# Editing a nanobody against bacterial ribosome hibernation promoting factor

The target is bacterial ribosome hibernation promoting factor: MQITISARHGHLSEGTQEKIREKVEKLRRIFDRLTAIEVTVDLENEDAPSLEIRASAEHAKDFVAANSAANVSTALDLVIPKIEQQLRKHKEKLTGHKQTSHKHIEMPGELGPATE

The starting nanobody, numbered sequentially along its chain, is: QVQLQESGGGLVQAGGSLRLSCTTSGRTYGVAFMSWFRQAPGEEREFVGAIYWISEVTDYADSVKGRFTISRDNAKNTFYLQMNSLKTEDTAVYYCAAGSGARYSVESDYDYWGQGTQVTVSS

The predicted pose of the binder on its target:
């Protein structure tokens, strides 16, 4: 899995880059088919930096989320759960697909739209 | 918070080119991607292409890939759809949209929409 961290309109310290790397590396624990993670930080507004994560996997469209916060670390903490949720939903779809008769037949009617 | 306005629609002959603009105003906090959708009469709204707001990476529907290009001009708060080699089936109302959701090709994941601009491709 390849991790790329870049900044626009500014610079990220090596310490900040390493903290980002450590947190995004853990995404592989949720979905081990990830091939790349690309983190882009926009520092044009130093009071509200923006952060984007793009996670790539084999045979899947990219998983993308972004947000802004008062600092880069906080923005990262807002974006990671959005990516985690996408990865969990995709992983469930793959395993549930292999068990379609059990999952589709046995489901209560209340959970129909929640799987997409 | 974000207001979107399309422009540049009109009548064009098949094989021709047209450039649509989407001007953004307001704050773009939390926007993950901007996109173009289109809707022909009696059809569902269909994804055309997207640009990731921060990284500016682009993606396109298969039906327009190689013919349409999305670009962004941050200095003018505008992003564009360049449409080349137009076909009569490209006739539609074109919408720009902004979203913070998970999937850029899914209409319901978009929070802000423009009013639309008509593109008509004549044979």
């Amino acid at each position: 899995m390849q991790i790329t961290i870049s900044a626009r309109h500014g610079h990220l310290s090596e310490g900040t880059q390493e903290k980002i790397r450590e947190k995004v590396e853990k995404l592989r624990r949720i979905f081990d088919r990830l091939t790349a993670i690309e983190v882009t930080v926009d520092l044009e507004n130093e009071d509200a930096p923006s952060l984007e994560i793009r996670a790539s996997a084999e045979h899947a469209k990219d998983f993308v989320a972004a947000n802004s916060a008062a600092n880069v670390s906080t923005a990262l903490d807002l974006v990671i759960p959005k990516i985690e949720q996408q990865l969990r939903k995709h992983k469930e779809k793959l395993t549930g697909h292999k068990q379609t008769s059990h999952k589709h037949i046995e489901m209560p009617g209340e959970l129909g739209p929640a799987t997409e | 918070q974000v207001q979107l306005q399309e422009s540049g629609g009109g009548l064009v002959q098949a094989g021709g080119s047209l450039r649509l603009s989407c001007t953004t105003s307001g704050r773009t906090y939390g926007v993950a991607f901007m996109s173009w959708f289109r809707q022909a009469p009696g059809e569902e709204r269909e994804f055309v292409g997207a640009i990731y707001w921060i990284s500016e990476v682009t993606d396109y529907a298969d039906s327009v890939k190689g013919r349409f290009t999305i670009s962004r001009d941050n200095a003018k708060n505008t992003f564009y759809l360049q449409m080349n080699s137009l076909k009569t089936e490209d006739t539609a109302v074109y919408y720009c949209a902004a979203g913070s959701g998970a999937r850029y090709s899914v209409e319901s994941d978009y929070d802000y929409w423009g009013q639309g601009t008509q593109v008509t491709v004549s044979s």

All structures and binding effects here are model predictions, and experiments might show otherwise.

## Trial 1: S55K

The first edit puts lysine at binder S55, in CDR2. The starting design, which serves as the baseline, has no reliable pose, so the serine's partners are unknown. The variant ranks worse. Its placement is also uncertain, leaving the result unexplained.

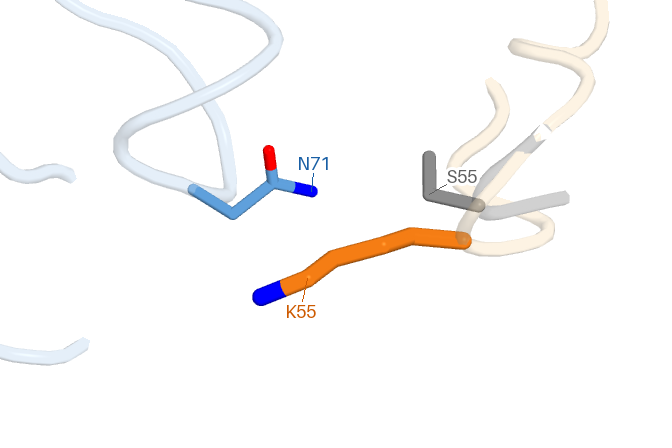
S55K near target N71, with the old binder laid onto the new pose; the old side chain is gray, the new one orange and the target blue. Each close-up shows one of several predicted models, with close polar atoms joined by dashes; a bond that most other predictions lack is treated as absent in the text.

## Trial 2: I54H and V57S

Two hydrophobic CDR2 residues with unknown contacts, I54 and V57, become the more polar histidine and serine. Together they are predicted to impair binding. No dependable pose emerges, and their effects cannot be separated.

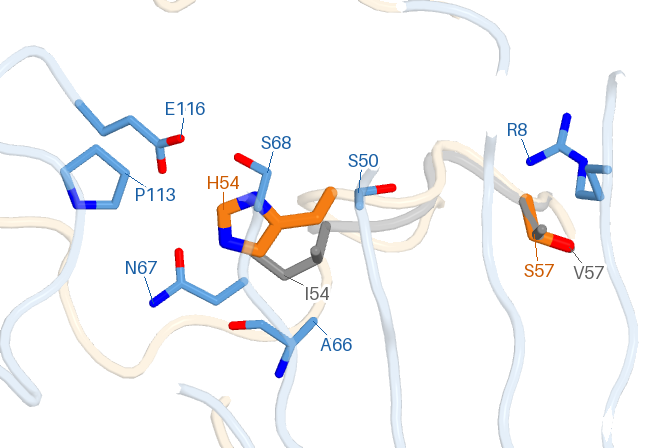
I54H and V57S near target R8, S50 and A66 to S68, with the old binder laid onto the new pose.

## Trial 3: I54N

Binder I54 alone changes to asparagine, which is similar in size but polar. This ranks worse. Hydrophobicity may matter here, though there is no trustworthy pose to support the inference.

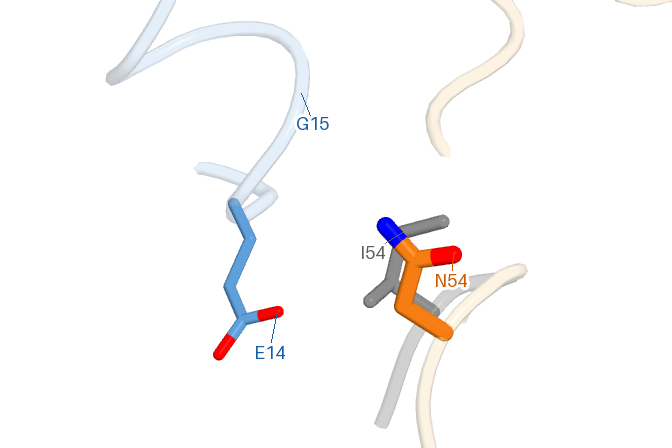
I54N near target E14 and G15, with the old binder laid onto the new pose.

## Trial 4: R27K

In CDR1, lysine replaces R27, whose partners are undefined. The ranking is essentially unchanged, and arginine stays. The pose remains unresolved.

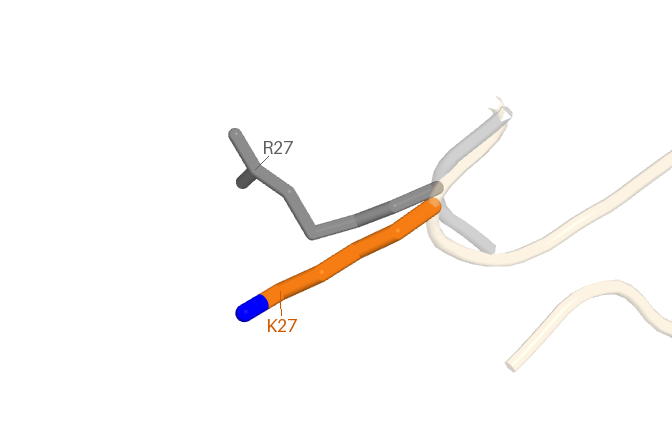
R27K, with the old binder laid onto the new pose and no target residue close enough to draw.

## Trial 5: Y29W and S55R

Binder Y29 in CDR1 and S55 in CDR2, neither with assignable contacts, grow into tryptophan and arginine. The pair ranks worse. Without a reliable pose, nothing shows which edit is responsible.

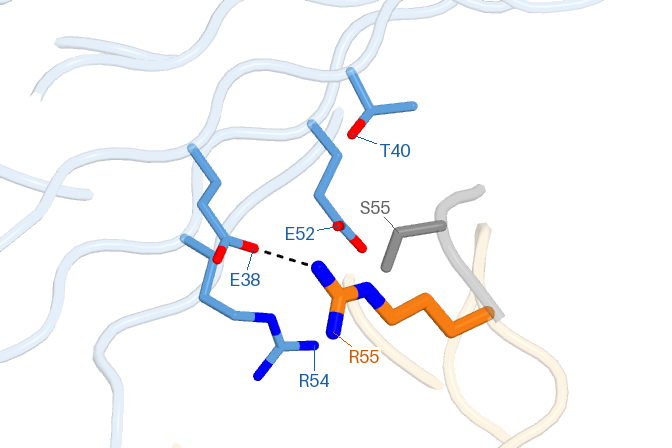
S55R beside target E38, T40, E52 and R54.

## Trial 6: R103K

R103 in CDR3, also without known partners, becomes lysine. Predicted binding stays about the same, as might suit an exchange that preserves charge. The pose is still uncertain, and the edit is dropped.

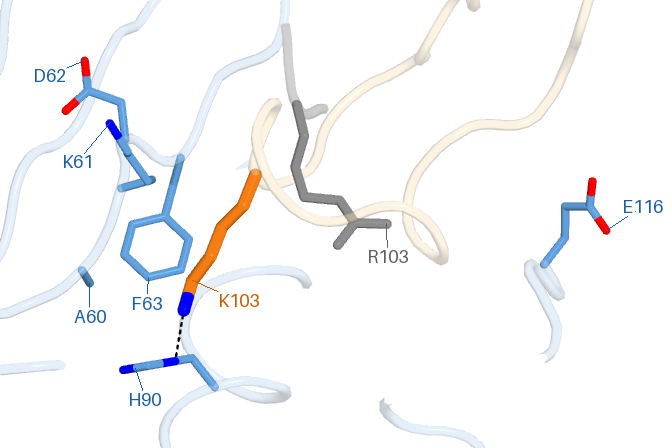
R103K near target A60 to F63 and H90.

## Trial 7: Y52Q

Glutamine replaces the aromatic Y52 of CDR2, whose contacts are unknown. The edit is predicted to impair binding, and yields no settled pose to interpret.

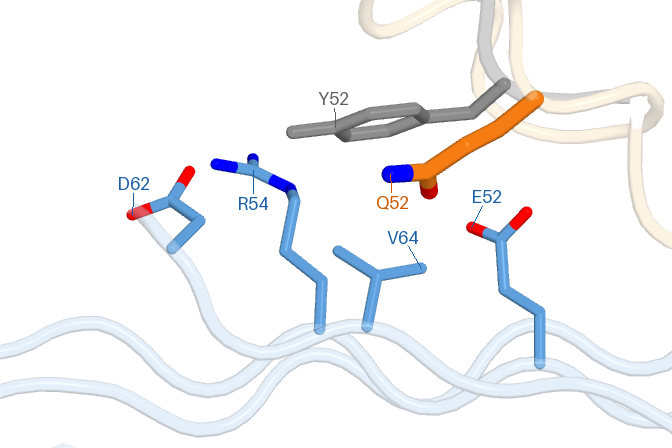
Y52Q near target E52, R54, D62 and V64.

## Trial 8: Y52L

The same binder tyrosine now becomes leucine. This design ranks far better and becomes the baseline. It has a well-defined pose, with binder L52 resting against target E52, R54 and V64. A compact hydrophobic group probably suits the valine and the carbon stems of the two charged residues. Since glutamine ranks worse than tyrosine, removing the ring is apparently not enough.

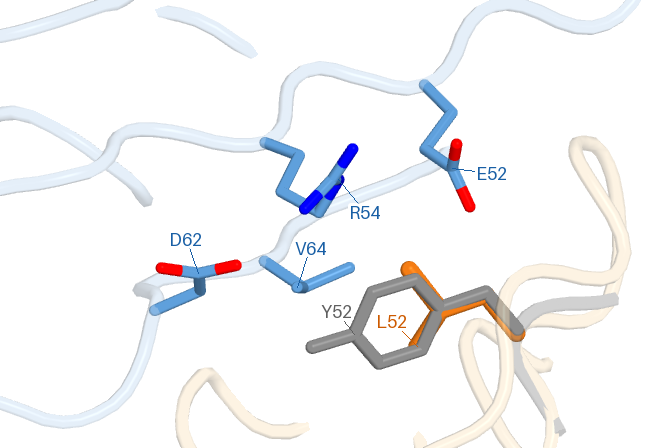
Y52L near target E52, R54, D62 and V64.

## Trial 9: F33W and S55G

F33 in CDR1, which touches target V64, becomes tryptophan. Binder S55, which meets target T40 and hydrogen-bonds to target E52, becomes glycine. The combination is predicted to impair binding severely, and the pose becomes uncertain. Crowding by the larger ring, loss of the serine hydroxyl, or both could be responsible.

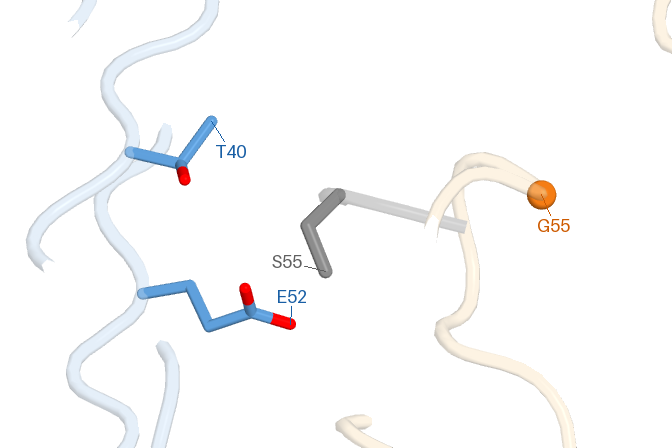
S55G beside target T40 and E52, with the variant laid onto the earlier pose.

## Trial 10: A32K and L52N

Lysine replaces CDR1 A32, which grazes target E52, A65 and A66, while asparagine replaces binder L52 against target E52, R54 and V64. The variant ranks far worse and cannot be placed reliably. A polar amide may be unsuitable at position 52, as Y52Q suggests, but the lysine may also lack room.

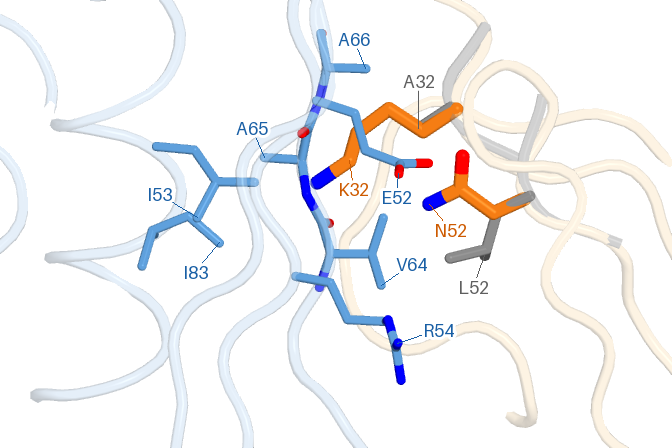
A32K and L52N near target E52 to R54 and V64 to A66, with the variant laid onto the earlier pose.

## Trial 11: D59W and A102W

Tryptophans replace CDR2 D59, which forms a salt bridge with target K61, and CDR3 A102, which touches target Q86 and shares a backbone hydrogen bond with target V64. The result ranks worse.

Binder W59 finds no lasting partner, while W102 lies against target Q85 and Q86. The pose shifts, and binder S55, R103 and Y104 lose their packing with target T40, F63 and V64, respectively. Either the missing salt bridge or the added bulk could explain the decline.

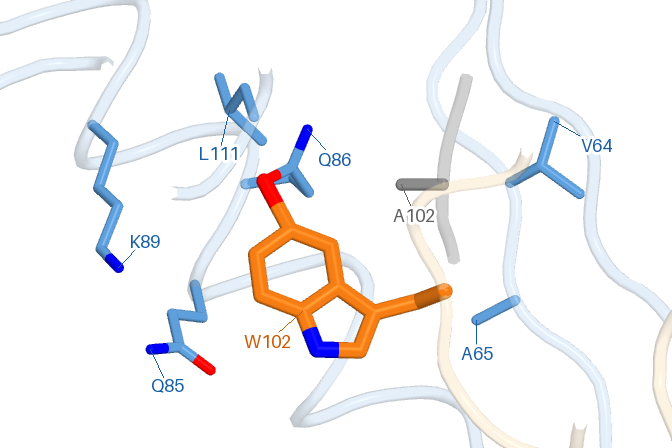
A102W near target V64, Q85, Q86 and K89.

## Trial 12: S55T

Binder S55, next to target T40 and hydrogen-bonded to target E52, gains a methyl group as threonine. The design ranks far worse. The contacts do not explain this: threonine keeps both interactions and adds packing with E52, while binder A32 settles against target A66. Branching close to the backbone might strain the loop.

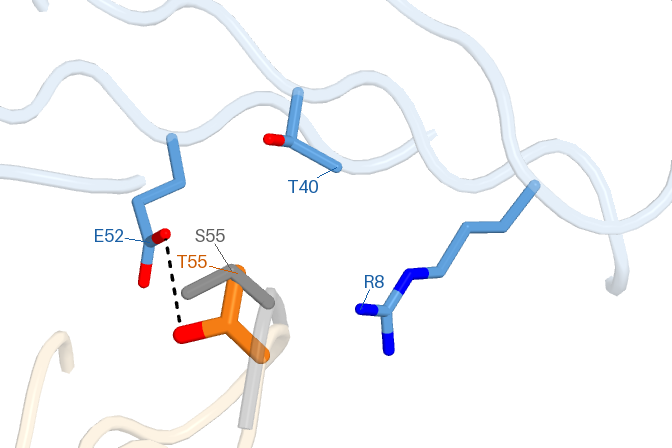
S55T beside target R8, T40 and E52.

## Trial 13: I54N

Asparagine again replaces binder I54, now in the Y52L baseline. Here the isoleucine covers target T40, S50, L51 and E52, and its backbone hydrogen-bonds to target R8. The edit is predicted to impair binding greatly, and no reliable pose remains. Although several of these target residues are polar, their carbon atoms probably form a surface that favors a hydrophobic partner.

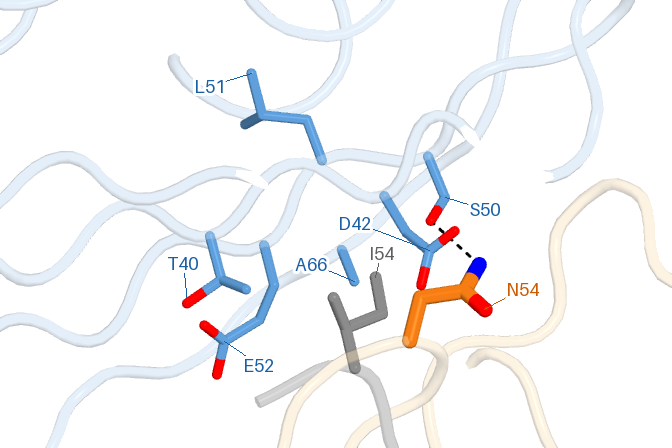
I54N near target T40, D42, S50 to E52 and A66.

## Trial 14: R103Q

Neutral glutamine replaces binder R103, which leans on target F63 but lies near the similarly positive target K93. The variant ranks better and is carried forward. Q103 keeps the F63 contact and hydrogen-bonds to the backbone of target K61, although binder V57 loses its packing with target R54. Relief of repulsion and the new bond probably help. R103K kept the charge and changed little, albeit in a design with an uncertain pose.

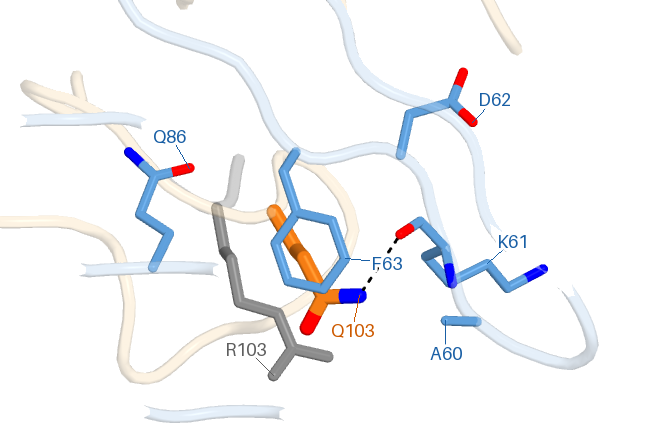
R103Q near target A60 to F63 and Q86.

## Trial 15: E56D

E56 in CDR2, salt-bridged to target R8, is shortened to aspartate. This is predicted to impair binding. The bridge survives and binder V57 regains target R54, but binder S55 loses its backbone hydrogen bond to target E52. The shorter acid may pull the loop out of position to reach R8.

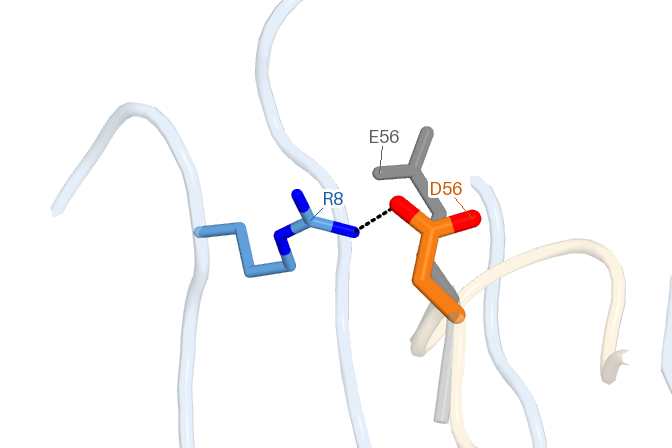
E56D beside target R8.

## Trial 16: Q103F

Phenylalanine replaces binder Q103, which contacts target F63 and bonds to the backbone of target K61. It ranks worse. The ring meets target K61, F63 and H90 but cannot form the hydrogen bond, which appears to be worth more than the extra packing.

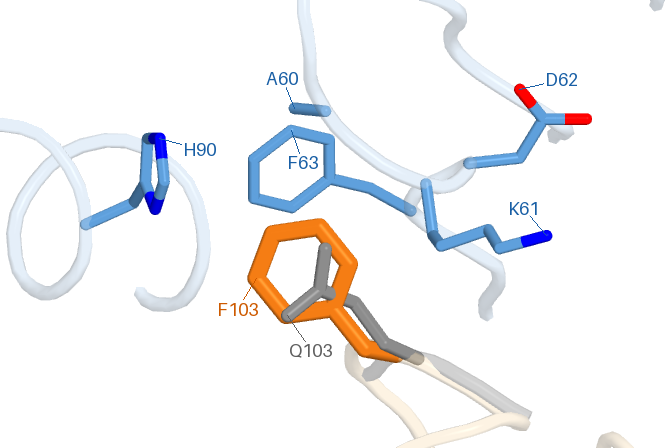
Q103F near target A60 to F63 and H90.

## Trial 17: A102G

Binder A102, touching target Q86 and paired with the backbone of target V64, is trimmed to glycine. The edit is predicted to improve binding and joins the baseline. The backbone bond persists without the Q86 packing. Glycine may let the backbones pair more comfortably, which would also fit the poorer ranking of the variant containing W102.

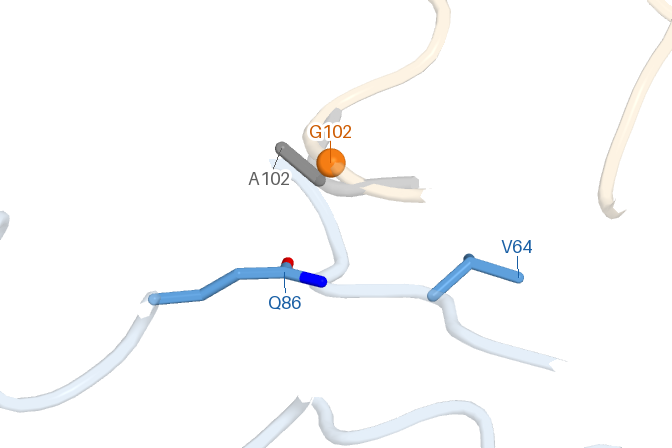
A102G beside target V64 and Q86.

## Trial 18: W53R and S105D

Arginine replaces CDR2 W53, which only brushes target E52, and aspartate replaces CDR3 S105, in faint contact with target K61. The pair ranks better, and both edits are kept. Binder R53 lightly touches target S50, E52, A66 and S68, while D105 sits against K61. Each new charge lies near an opposite one, so attraction may contribute, but neither edit can be credited alone.

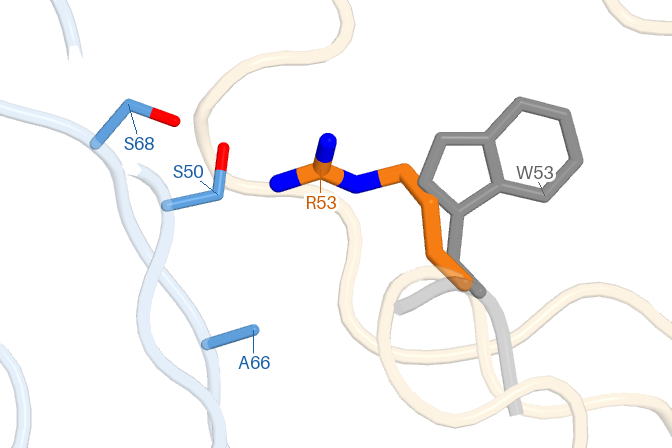
W53R near target S50, A66 and S68.

## Trial 19: I54V and Y104S

Binder I54, lying over target T40, S50 and E52 with a backbone bond to R8, shrinks to valine. CDR3 Y104, against target V64, becomes serine. Together they are predicted to improve binding and are retained.

V54 preserves the isoleucine's contacts, whereas S104 has no persistent partner. Elsewhere, binder Y29 gains packing with target A48 and a backbone hydrogen bond with target S68, and binder R53 bonds to target S50. The smaller side chains may let the loops settle more closely, though their separate contributions are unknown.

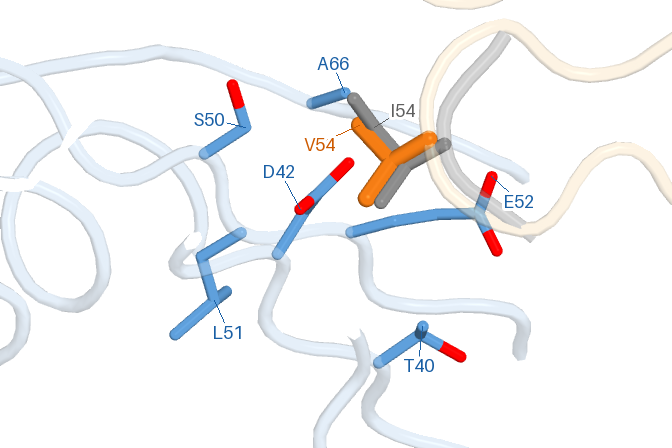
I54V near target T40, D42, S50 to E52 and A66.

## The design with Y52L, W53R, I54V, A102G, R103Q, Y104S and S105D

The best design overall ranks far better than the start and has a confidently predicted interface: QVQLQESGGGLVQAGGSLRLSCTTSGRTYGVAFMSWFRQAPGEEREFVGAILRVSEVTDYADSVKGRFTISRDNAKNTFYLQMNSLKTEDTAVYYCAAGSGGQSDVESDYDYWGQGTQVTVSS

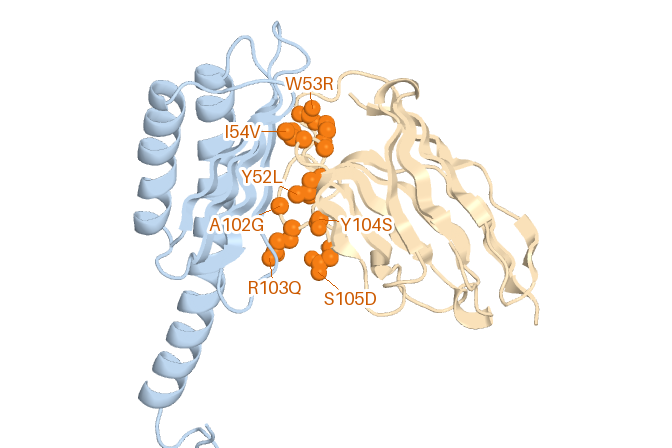
The whole final complex, with the target pale blue, the binder pale orange and side chains that differ from the start as orange spheres.

The predictions favor a binder that covers the target's strands with compact hydrophobic residues, bordered by polar contacts. In CDR2, this means leucine at 52 against target V64 and E52, valine or isoleucine at 54 over target T40 and S50, and serine at 55 bonded to target E52. Binder E56 and D59 pair with target R8 and K61, with glutamate preferred to aspartate at 56, while binder R53 bonds to target S50 and S68.

In CDR3, the predictions favor glycine at 102 against the backbone of target V64, and a neutral hydrogen-bonding residue at 103. In CDR1, A32 and F33 adjoin target V64 and Y29 pairs with target S68, although none is tested alone. The clearest changes to avoid are polar amides at binder positions 52 and 54 and departures from serine at 55, even to threonine. Added bulk at 29, 32, 33, 59 and 102 also looks unfavorable, but only on the evidence of paired edits.